Engineer: The target is a Chryseobacterium peptidase, possibly just one domain of it: MTKINITAKIEKNGESFLFYINIFNISEETLKFNLSNNTGGLARETIHLYDKNKNRLNKGVSYMTPINNVTSLTSIETGESTQVILKANLEEIENDLFLEFKGANFNVKKDKTYYFQIEYLDTKSDMIPFNID

The starting design is a 72-residue minibinder: MNPNEREFEVTVNGKIYYFFFYRDGNKVIVTVKDEKGNIVMIATAPLESDSIAEFDKVVRRMLLYIVRLLSR

Co-folded model of the target and the binder:
Amino acid sequence: MTKINITAKIEKNGESFLFYINIFNISEETLKFNLSNNTGGLARETIHLYDKNKNRLNKGVSYMTPINNVTSLTSIETGESTQVILKANLEEIENDLFLEFKGANFNVKKDKTYYFQIEYLDTKSDMIPFNID
Amino acid sequence: MNPNEREFEVTVNGKIYYFFFYRDGNKVIVTVKDEKGNIVMIATAPLESDSIAEFDKVVRRMLLYIVRLLSR
Repeated sequence: MTKINITAKIEKNGESFLFYINIFNISEETLKFNLSNNTGGLARETIHLYDKNKNRLNKGVSYMTPINNVTSLTSIETGESTQVILKANLEEIENDLFLEFKGANFNVKKDKTYYFQIEYLDTKSDMIPFNID
Repeated sequence: MNPNEREFEVTVNGKIYYFFFYRDGNKVIVTVKDEKGNIVMIATAPLESDSIAEFDKVVRRMLLYIVRLLSR
């Protein structure tokens, strides 16, 4: 049975948020992943947000750009980890506020608490709280 | 006109893009093509009801958002 663990840490920098995602290989074999968000596909497929009551938010707009970049596989040896950083910015569109990742956005409100979670290869991180100010 | 489809030609920073929106179940899907017919973006957004008003609302929101992305 192949297994990974996923942890996340959030840093806020003004209207920008950095989501540091660590993926640990806890299996006995080398694992290979495409962990690039160049097309927006990683964020689109893996990010979950929850409100303060832990209800899952629907994504507002999800997208991919068909960029013909070289696919870069990341190898993770047994007992090793790798880090992915996803950036989001607050964007206002008409009267709505969005937390925008490349590939997905979420309708959010000021002065509210949300939870961030990553799900990758059927493995979920903990829900990590953060605030929109 | 098909009530489940919308098409737009939009100029952003001097470049022409073609948007094709359609309903797929409880989602709107859009394909965005450049002047040469290359797909430059595919996007989806959820629908909260079956009404045409909801469809048009989501189409407008997606259009405004994608135009912003293309203008960067």

Where do they meet?

Analyst: The binder's fourth strand pairs with the target strand carrying Ser62 and Met64. The binder's helix lies over target Val61, Tyr63 and Phe98, beside the acidic Glu91, Glu94 and Glu100. All structures and outcomes here come from computed predictions, with no affinity measured.

Engineer: Each trial alters the baseline, the best binder so far. How does the first change binding, with phenylalanine in place of Val40, methionine in place of Arg68 and leucine in place of Arg72?

Analyst: It erodes predicted binding, leaving no reliable pose. Val40 grazed target Thr65 and Pro66, Arg68 hydrogen-bonded to the target's Glu92 backbone, and Arg72 paired with its Glu91 and Glu100. Lost charge or added bulk could be responsible.

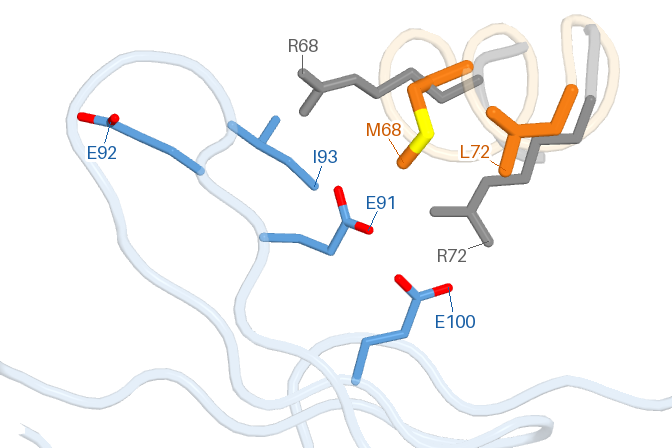
Met68 and Leu72 overlaid on the earlier pose near target Glu91 and Glu100, with old side chains gray, new ones orange and target residues blue. The close-ups each come from a single predicted structure, whose polar contacts are dashed; the description keeps to bonds found in a majority of the models.

Engineer: How does asparagine in place of Pro46 fare against the baseline?

Analyst: About equally, by prediction, so proline stays. Both merely brush target Lys59 and Gly60 from the fourth strand. Elsewhere, binder Arg68 gains packing on target Glu91, while binder Ala45 loses it on target Val61.

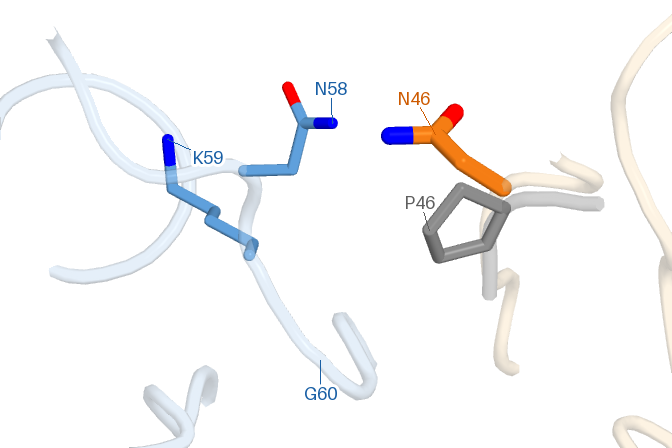
Asparagine in place of Pro46, near target Asn58, Lys59 and Gly60.

Engineer: Does phenylalanine in place of Leu69 weaken the interaction?

Analyst: Yes, the prediction is weaker, with no dependable pose. Leu69 rested on target Tyr63 from the helix, and a rigid ring may not fit there.

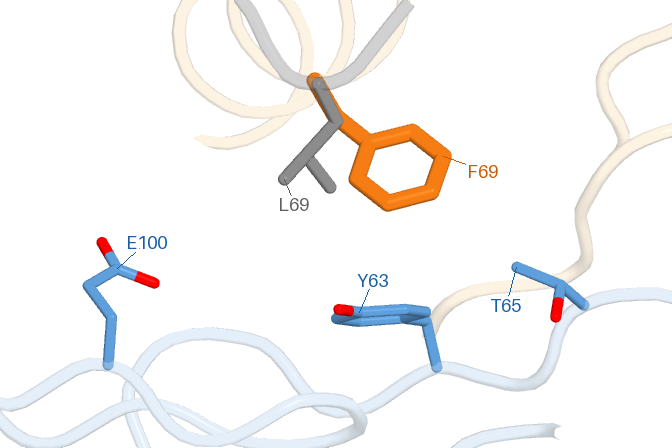
Phenylalanine in place of Leu69, near target Tyr63 and Glu100.

Engineer: Would phenylalanine in place of Thr44 compromise the binder's hold?

Analyst: Unlikely; the predicted hold tightens, making this the baseline. The backbone hydrogen bond to target Ser62 persists, and the ring adds packing on target Ser62 and Met64, probably covering surface that threonine cannot reach.

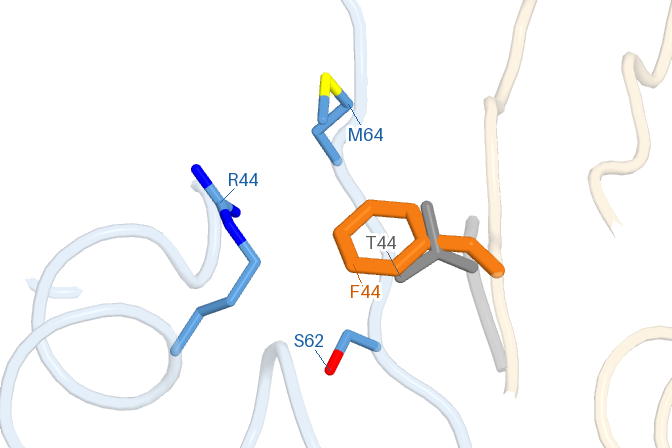
Phenylalanine in place of binder Thr44, near target Arg44, Ser62 and Met64.

Engineer: Take isoleucine in place of Val40, tyrosine in place of Phe44 and glutamine in place of Leu69. Is binding raised, lowered or preserved?

Analyst: Predicted binding rises greatly, and all three enter the baseline. Gln69 keeps leucine's packing on target Tyr63 and adds a hydrogen bond to it. Ile40 remains peripheral, and Tyr44 packs on target Ser62 but no longer Met64. Binder Met62 reaches target Val61, and binder Tyr65 bonds to the target backbone at Phe101 and Gly103, although some helix contacts lapse, including Arg72 with target Glu100. No single replacement can take the credit.

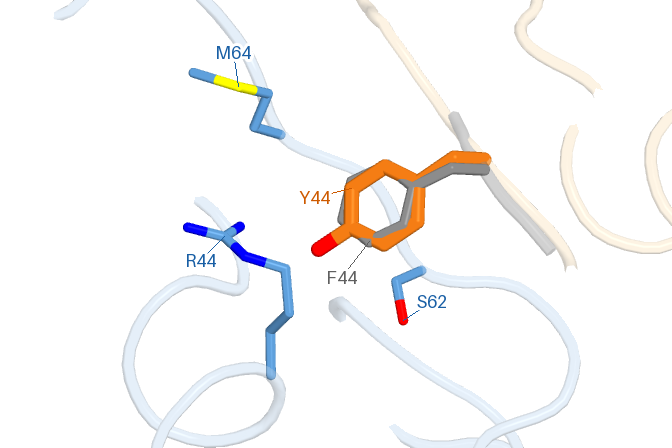
Tyrosine in place of binder Phe44, near target Arg44, Ser62 and Met64.

Engineer: I'm tempted to skip valine in place of Ala45 with lysine in place of Gln69. Would I miss a better binder?

Analyst: No, predicted binding falls sharply, and the pose becomes uncertain. Valine may crowd target Val61, where Ala45 sat, or lysine may poorly mimic glutamine's bond to target Tyr63.

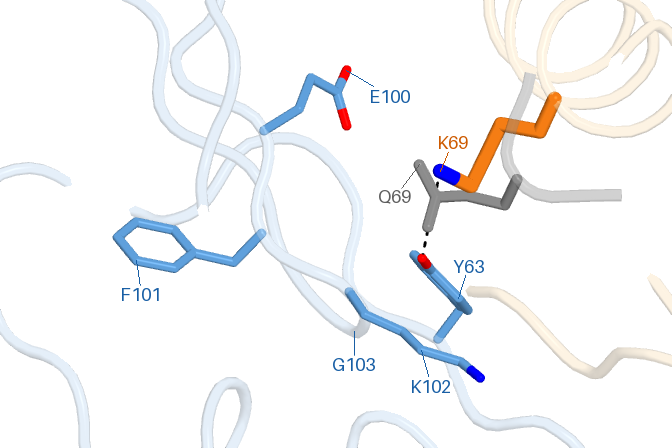
Lysine in place of Gln69, near target Tyr63 and Glu100.

Engineer: How does phenylalanine in place of Met41 change binding?

Analyst: It erodes binding in the model. Either residue packs on target Tyr63, and binder Ile42 gains contacts with target Met64 and Thr65, but binder Gln69 loses Tyr63 altogether. The stiffer ring may disturb how strand and helix share that tyrosine.

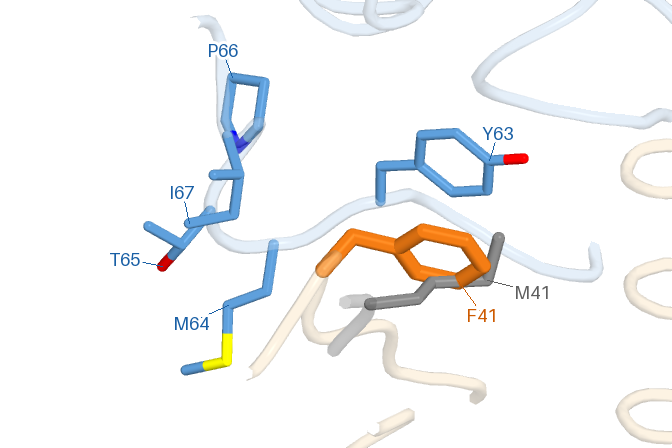
Phenylalanine in place of Met41, near target Tyr63, Met64 and Thr65.

Engineer: How does lysine in place of Arg68 compare with the baseline?

Analyst: It is predicted to fare far worse. Lysine retains the packing on target Glu91 and the salt bridges to Glu91 and Glu100, and binder Lys57 even gains one to target Asp96. The contacts don't explain the drop, though arginine's broad, flat tip may bridge carboxylates better.

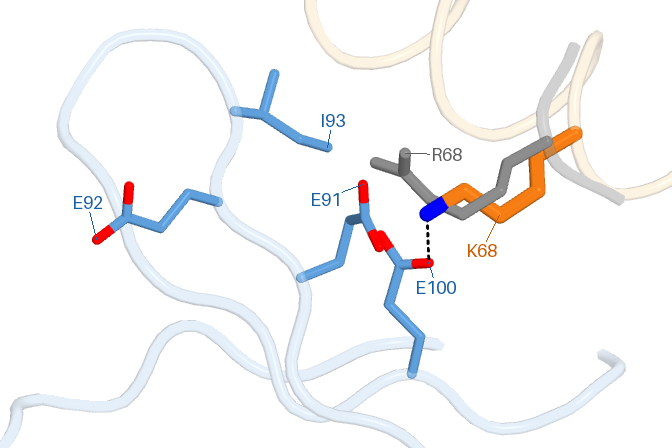
Lysine in place of Arg68, near target Glu91 and Glu100.

Engineer: Does valine in place of both Ile40 and Arg68 weaken the interaction?

Analyst: Yes, greatly, as modelled. Position 40 keeps its glancing contacts, but short, neutral Val68 scarcely reaches target Glu91 and forms no salt bridge, which makes it the likelier cause.

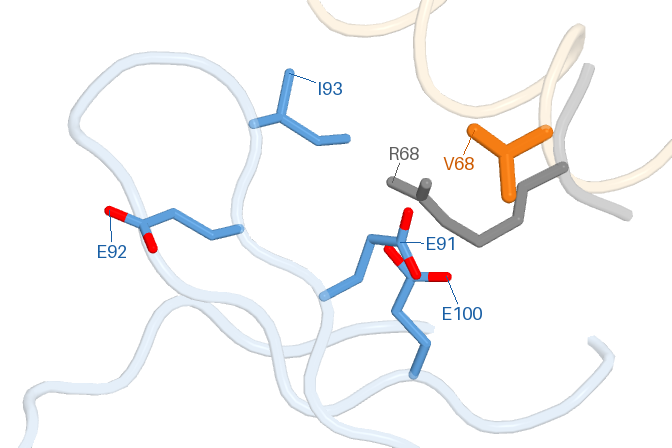
Valine in place of Arg68, near target Glu91 and Glu100.

Engineer: Would threonine in place of Ile40 with aspartate in place of Pro46 compromise the hold?

Analyst: Yes, the prediction is far poorer, without a trustworthy pose. Both original residues only skimmed the target, so their contacts explain little. Extra negative charge may be unwelcome near an acidic site.

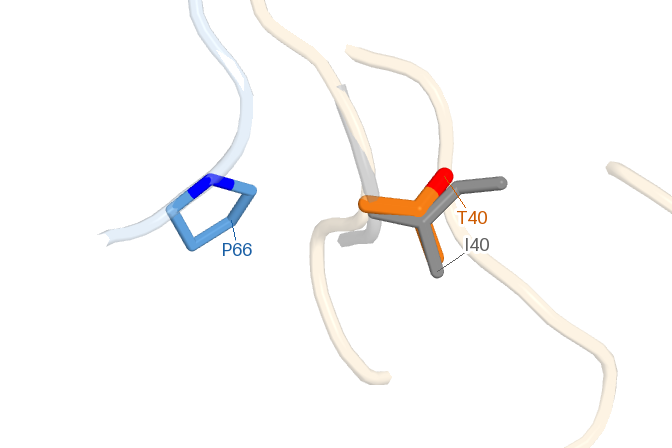
Threonine in place of Ile40, near target Pro66.

Engineer: What happens to binding with isoleucine in place of Ala45, methionine in place of Arg68 and lysine in place of Arg72?

Analyst: Predicted binding drops steeply, and no convincing pose emerges. Methionine cannot form Arg68's salt bridges, and isoleucine may crowd target Val61. Lysine preserves the charge that paired with target Glu91, but its effect isn't isolated.

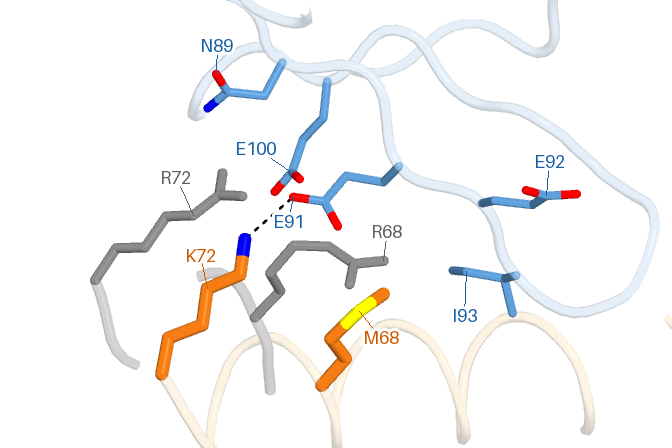
Met68 and Lys72 replacing arginines, near target Glu91 and Glu100.

Engineer: Would I miss a better binder by dropping isoleucine in place of Met41, glutamine in place of Arg60 and aspartate in place of Tyr65?

Analyst: No, expected binding is far lower, with the pose unresolved. Tyr65 packed across target Val61, Tyr63, Glu100, Ala104 and Asn105. Aspartate cannot fill that space and probably repels Glu100. The trial also removes Arg60's salt bridge to target Glu94 and alters a partner of Tyr63, so the blame may be shared.

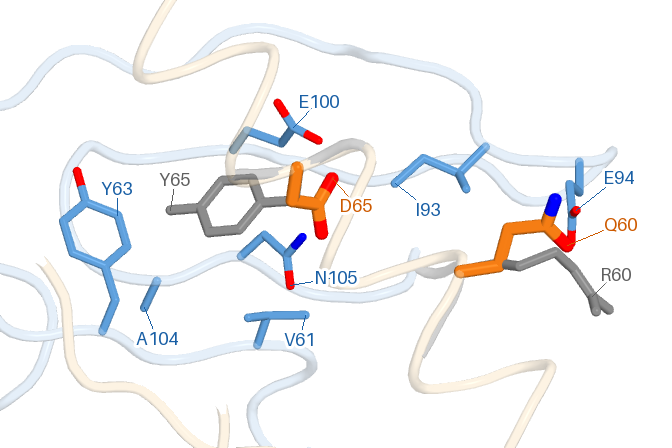
Asp65 and Gln60 overlaid on the earlier pose, near target Tyr63, Glu94 and Glu100.

Engineer: What is the effect of valine in place of Ala43, serine in place of Pro46 and asparagine in place of Arg60?

Analyst: They severely erode predicted binding, leaving the placement unclear. Valine adds bulk where Ala43 met target Tyr63, and neutral asparagine cannot salt-bridge to target Glu94. Either seems likelier to matter than peripheral position 46.

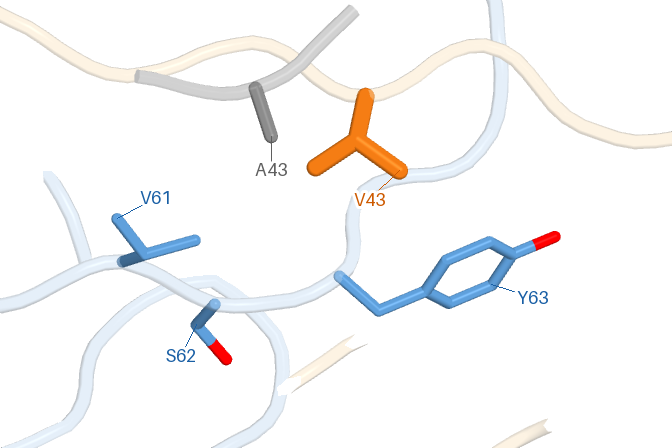
Valine in place of Ala43, near target Val61 and Tyr63.

Engineer: How does phenylalanine in place of Ile40 with histidine in place of Arg60 fare?

Analyst: Far worse in the prediction, with no credible pose. Histidine is shorter and mostly uncharged, probably a poor partner for target Glu94. Phenylalanine might also crowd the edge by target Pro66.

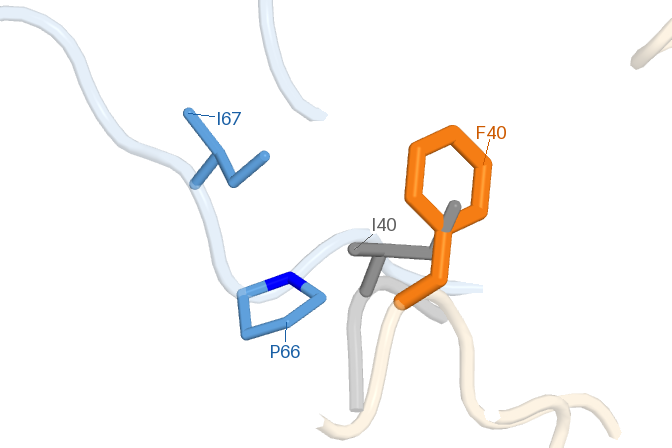
Phenylalanine in place of Ile40, near target Pro66 and Ile67.

Engineer: Do phenylalanine in place of Met41, lysine in place of Arg60 and glutamate in place of Arg61 weaken the interaction?

Analyst: Yes, markedly by prediction, and the pose is indeterminate. Arg61 lay on target Phe98 and paired with Asp96, which glutamate would probably repel. Phe41 was already unfavorable alone, so lysine's effect opposite target Glu94 remains unknown.

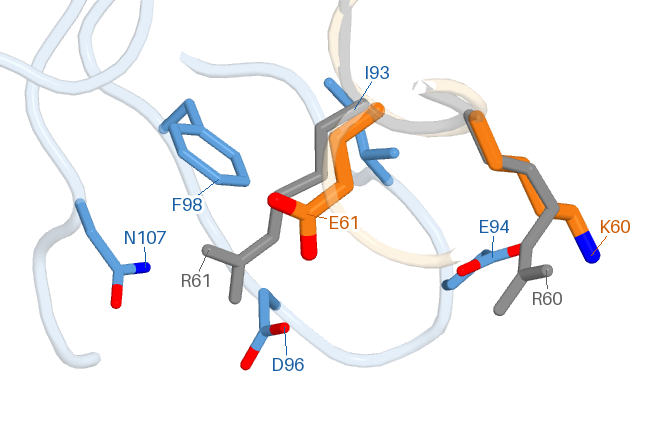
Glu61 and Lys60 overlaid on the earlier pose, near target Glu94, Asp96 and Phe98.

Engineer: Would leucine in place of Ala43 compromise the hold?

Analyst: Yes, the computed hold is far weaker, with no settled pose. This lone replacement suggests that alanine's methyl group fits against target Tyr63 with little room to spare.

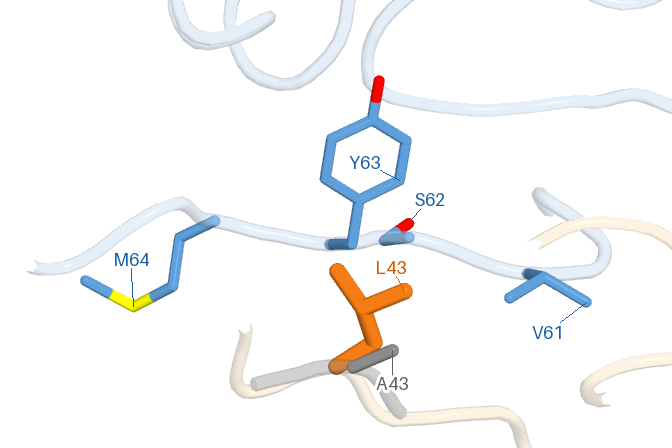
Leucine in place of Ala43, overlaid on the earlier pose near target Val61 and Tyr63.

Engineer: Does phenylalanine in place of Tyr44 with tryptophan in place of Arg72 raise, lower or preserve binding?

Analyst: It raises predicted binding, and both join the baseline. Phe44 keeps the backbone bond to target Ser62 while its packing shifts to target Met64, a natural partner for a nonpolar ring. Trp72, at the binder's tail, gives up the salt bridge to target Glu91 and makes no lasting contact. That bridge appears dispensable, though neither replacement is isolated.

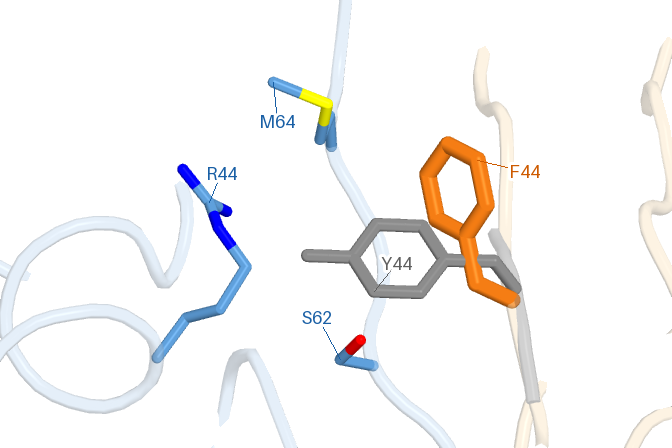
Phenylalanine in place of binder Tyr44, near target Arg44, Ser62 and Met64.

Engineer: If I drop valine in place of Ile40, lysine in place of Arg68 and leucine in place of Gln69, do I miss a better binder?

Analyst: No, modelled binding declines sharply. Lys68 pairs with target Glu91 but not Glu100, Leu69 cannot hydrogen-bond to target Tyr63, and Val40 stays marginal. Binder Met62 loses target Val61, and binder Tyr65 loses its bond to target Phe101. New helix packing on target Ile93 and Glu94 apparently doesn't compensate.

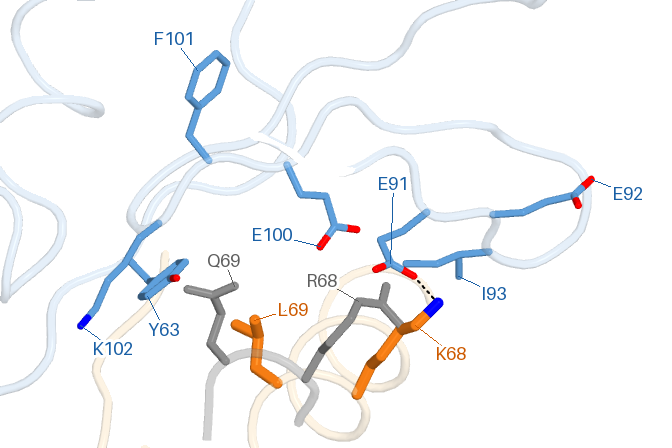
Lys68 and Leu69 replacing arginine and glutamine, near target Tyr63, Glu91 and Glu100.

Engineer: Which design is best overall?

Analyst: The one carrying Ile40, Phe44, Gln69 and Trp72, predicted to bind far better than the start, with a confidently modelled interface: MNPNEREFEVTVNGKIYYFFFYRDGNKVIVTVKDEKGNIIMIAFAPLESDSIAEFDKVVRRMLLYIVRQLSW

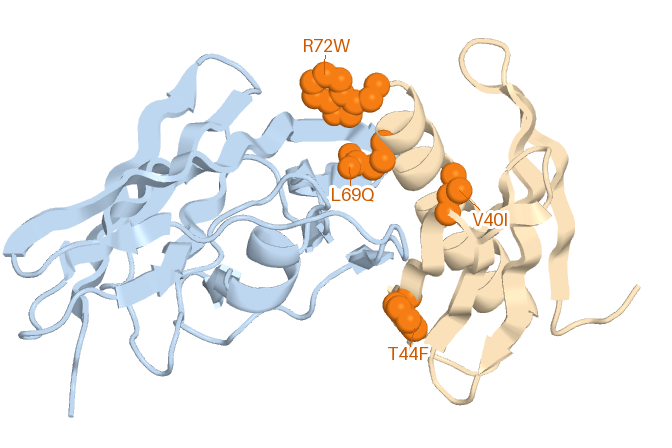
The final complex, with the target pale blue, the binder pale orange and side chains that differ from the start as orange spheres.

Engineer: What does this target want from a binder?

Analyst: The predictions favor a strand whose positions 42 and 44 pair with the backbone of target Met64 and Ser62, with an aromatic ring at 44. Facing target Tyr63 and Val61, they favor flexible Met41, small Ala43 and, less certainly, small Ala45.

On the helix, they favor Tyr65 spanning the site and Gln69 bonding to target Tyr63, with Met62 and Leu64 covering target Val61 and Ile93. Arginines at 60, 61 and 68 meet the target's Glu94, Asp96, Glu91 and Glu100. The evidence is clearest at 68, where even lysine falls short; 60, 61 and 65 change only alongside other replacements. Position 72 need not be charged.

The predictions disfavor added bulk at 43, phenylalanine at 41 or 69, and probably acidic or neutral residues where the helix arginines face the target's carboxylates.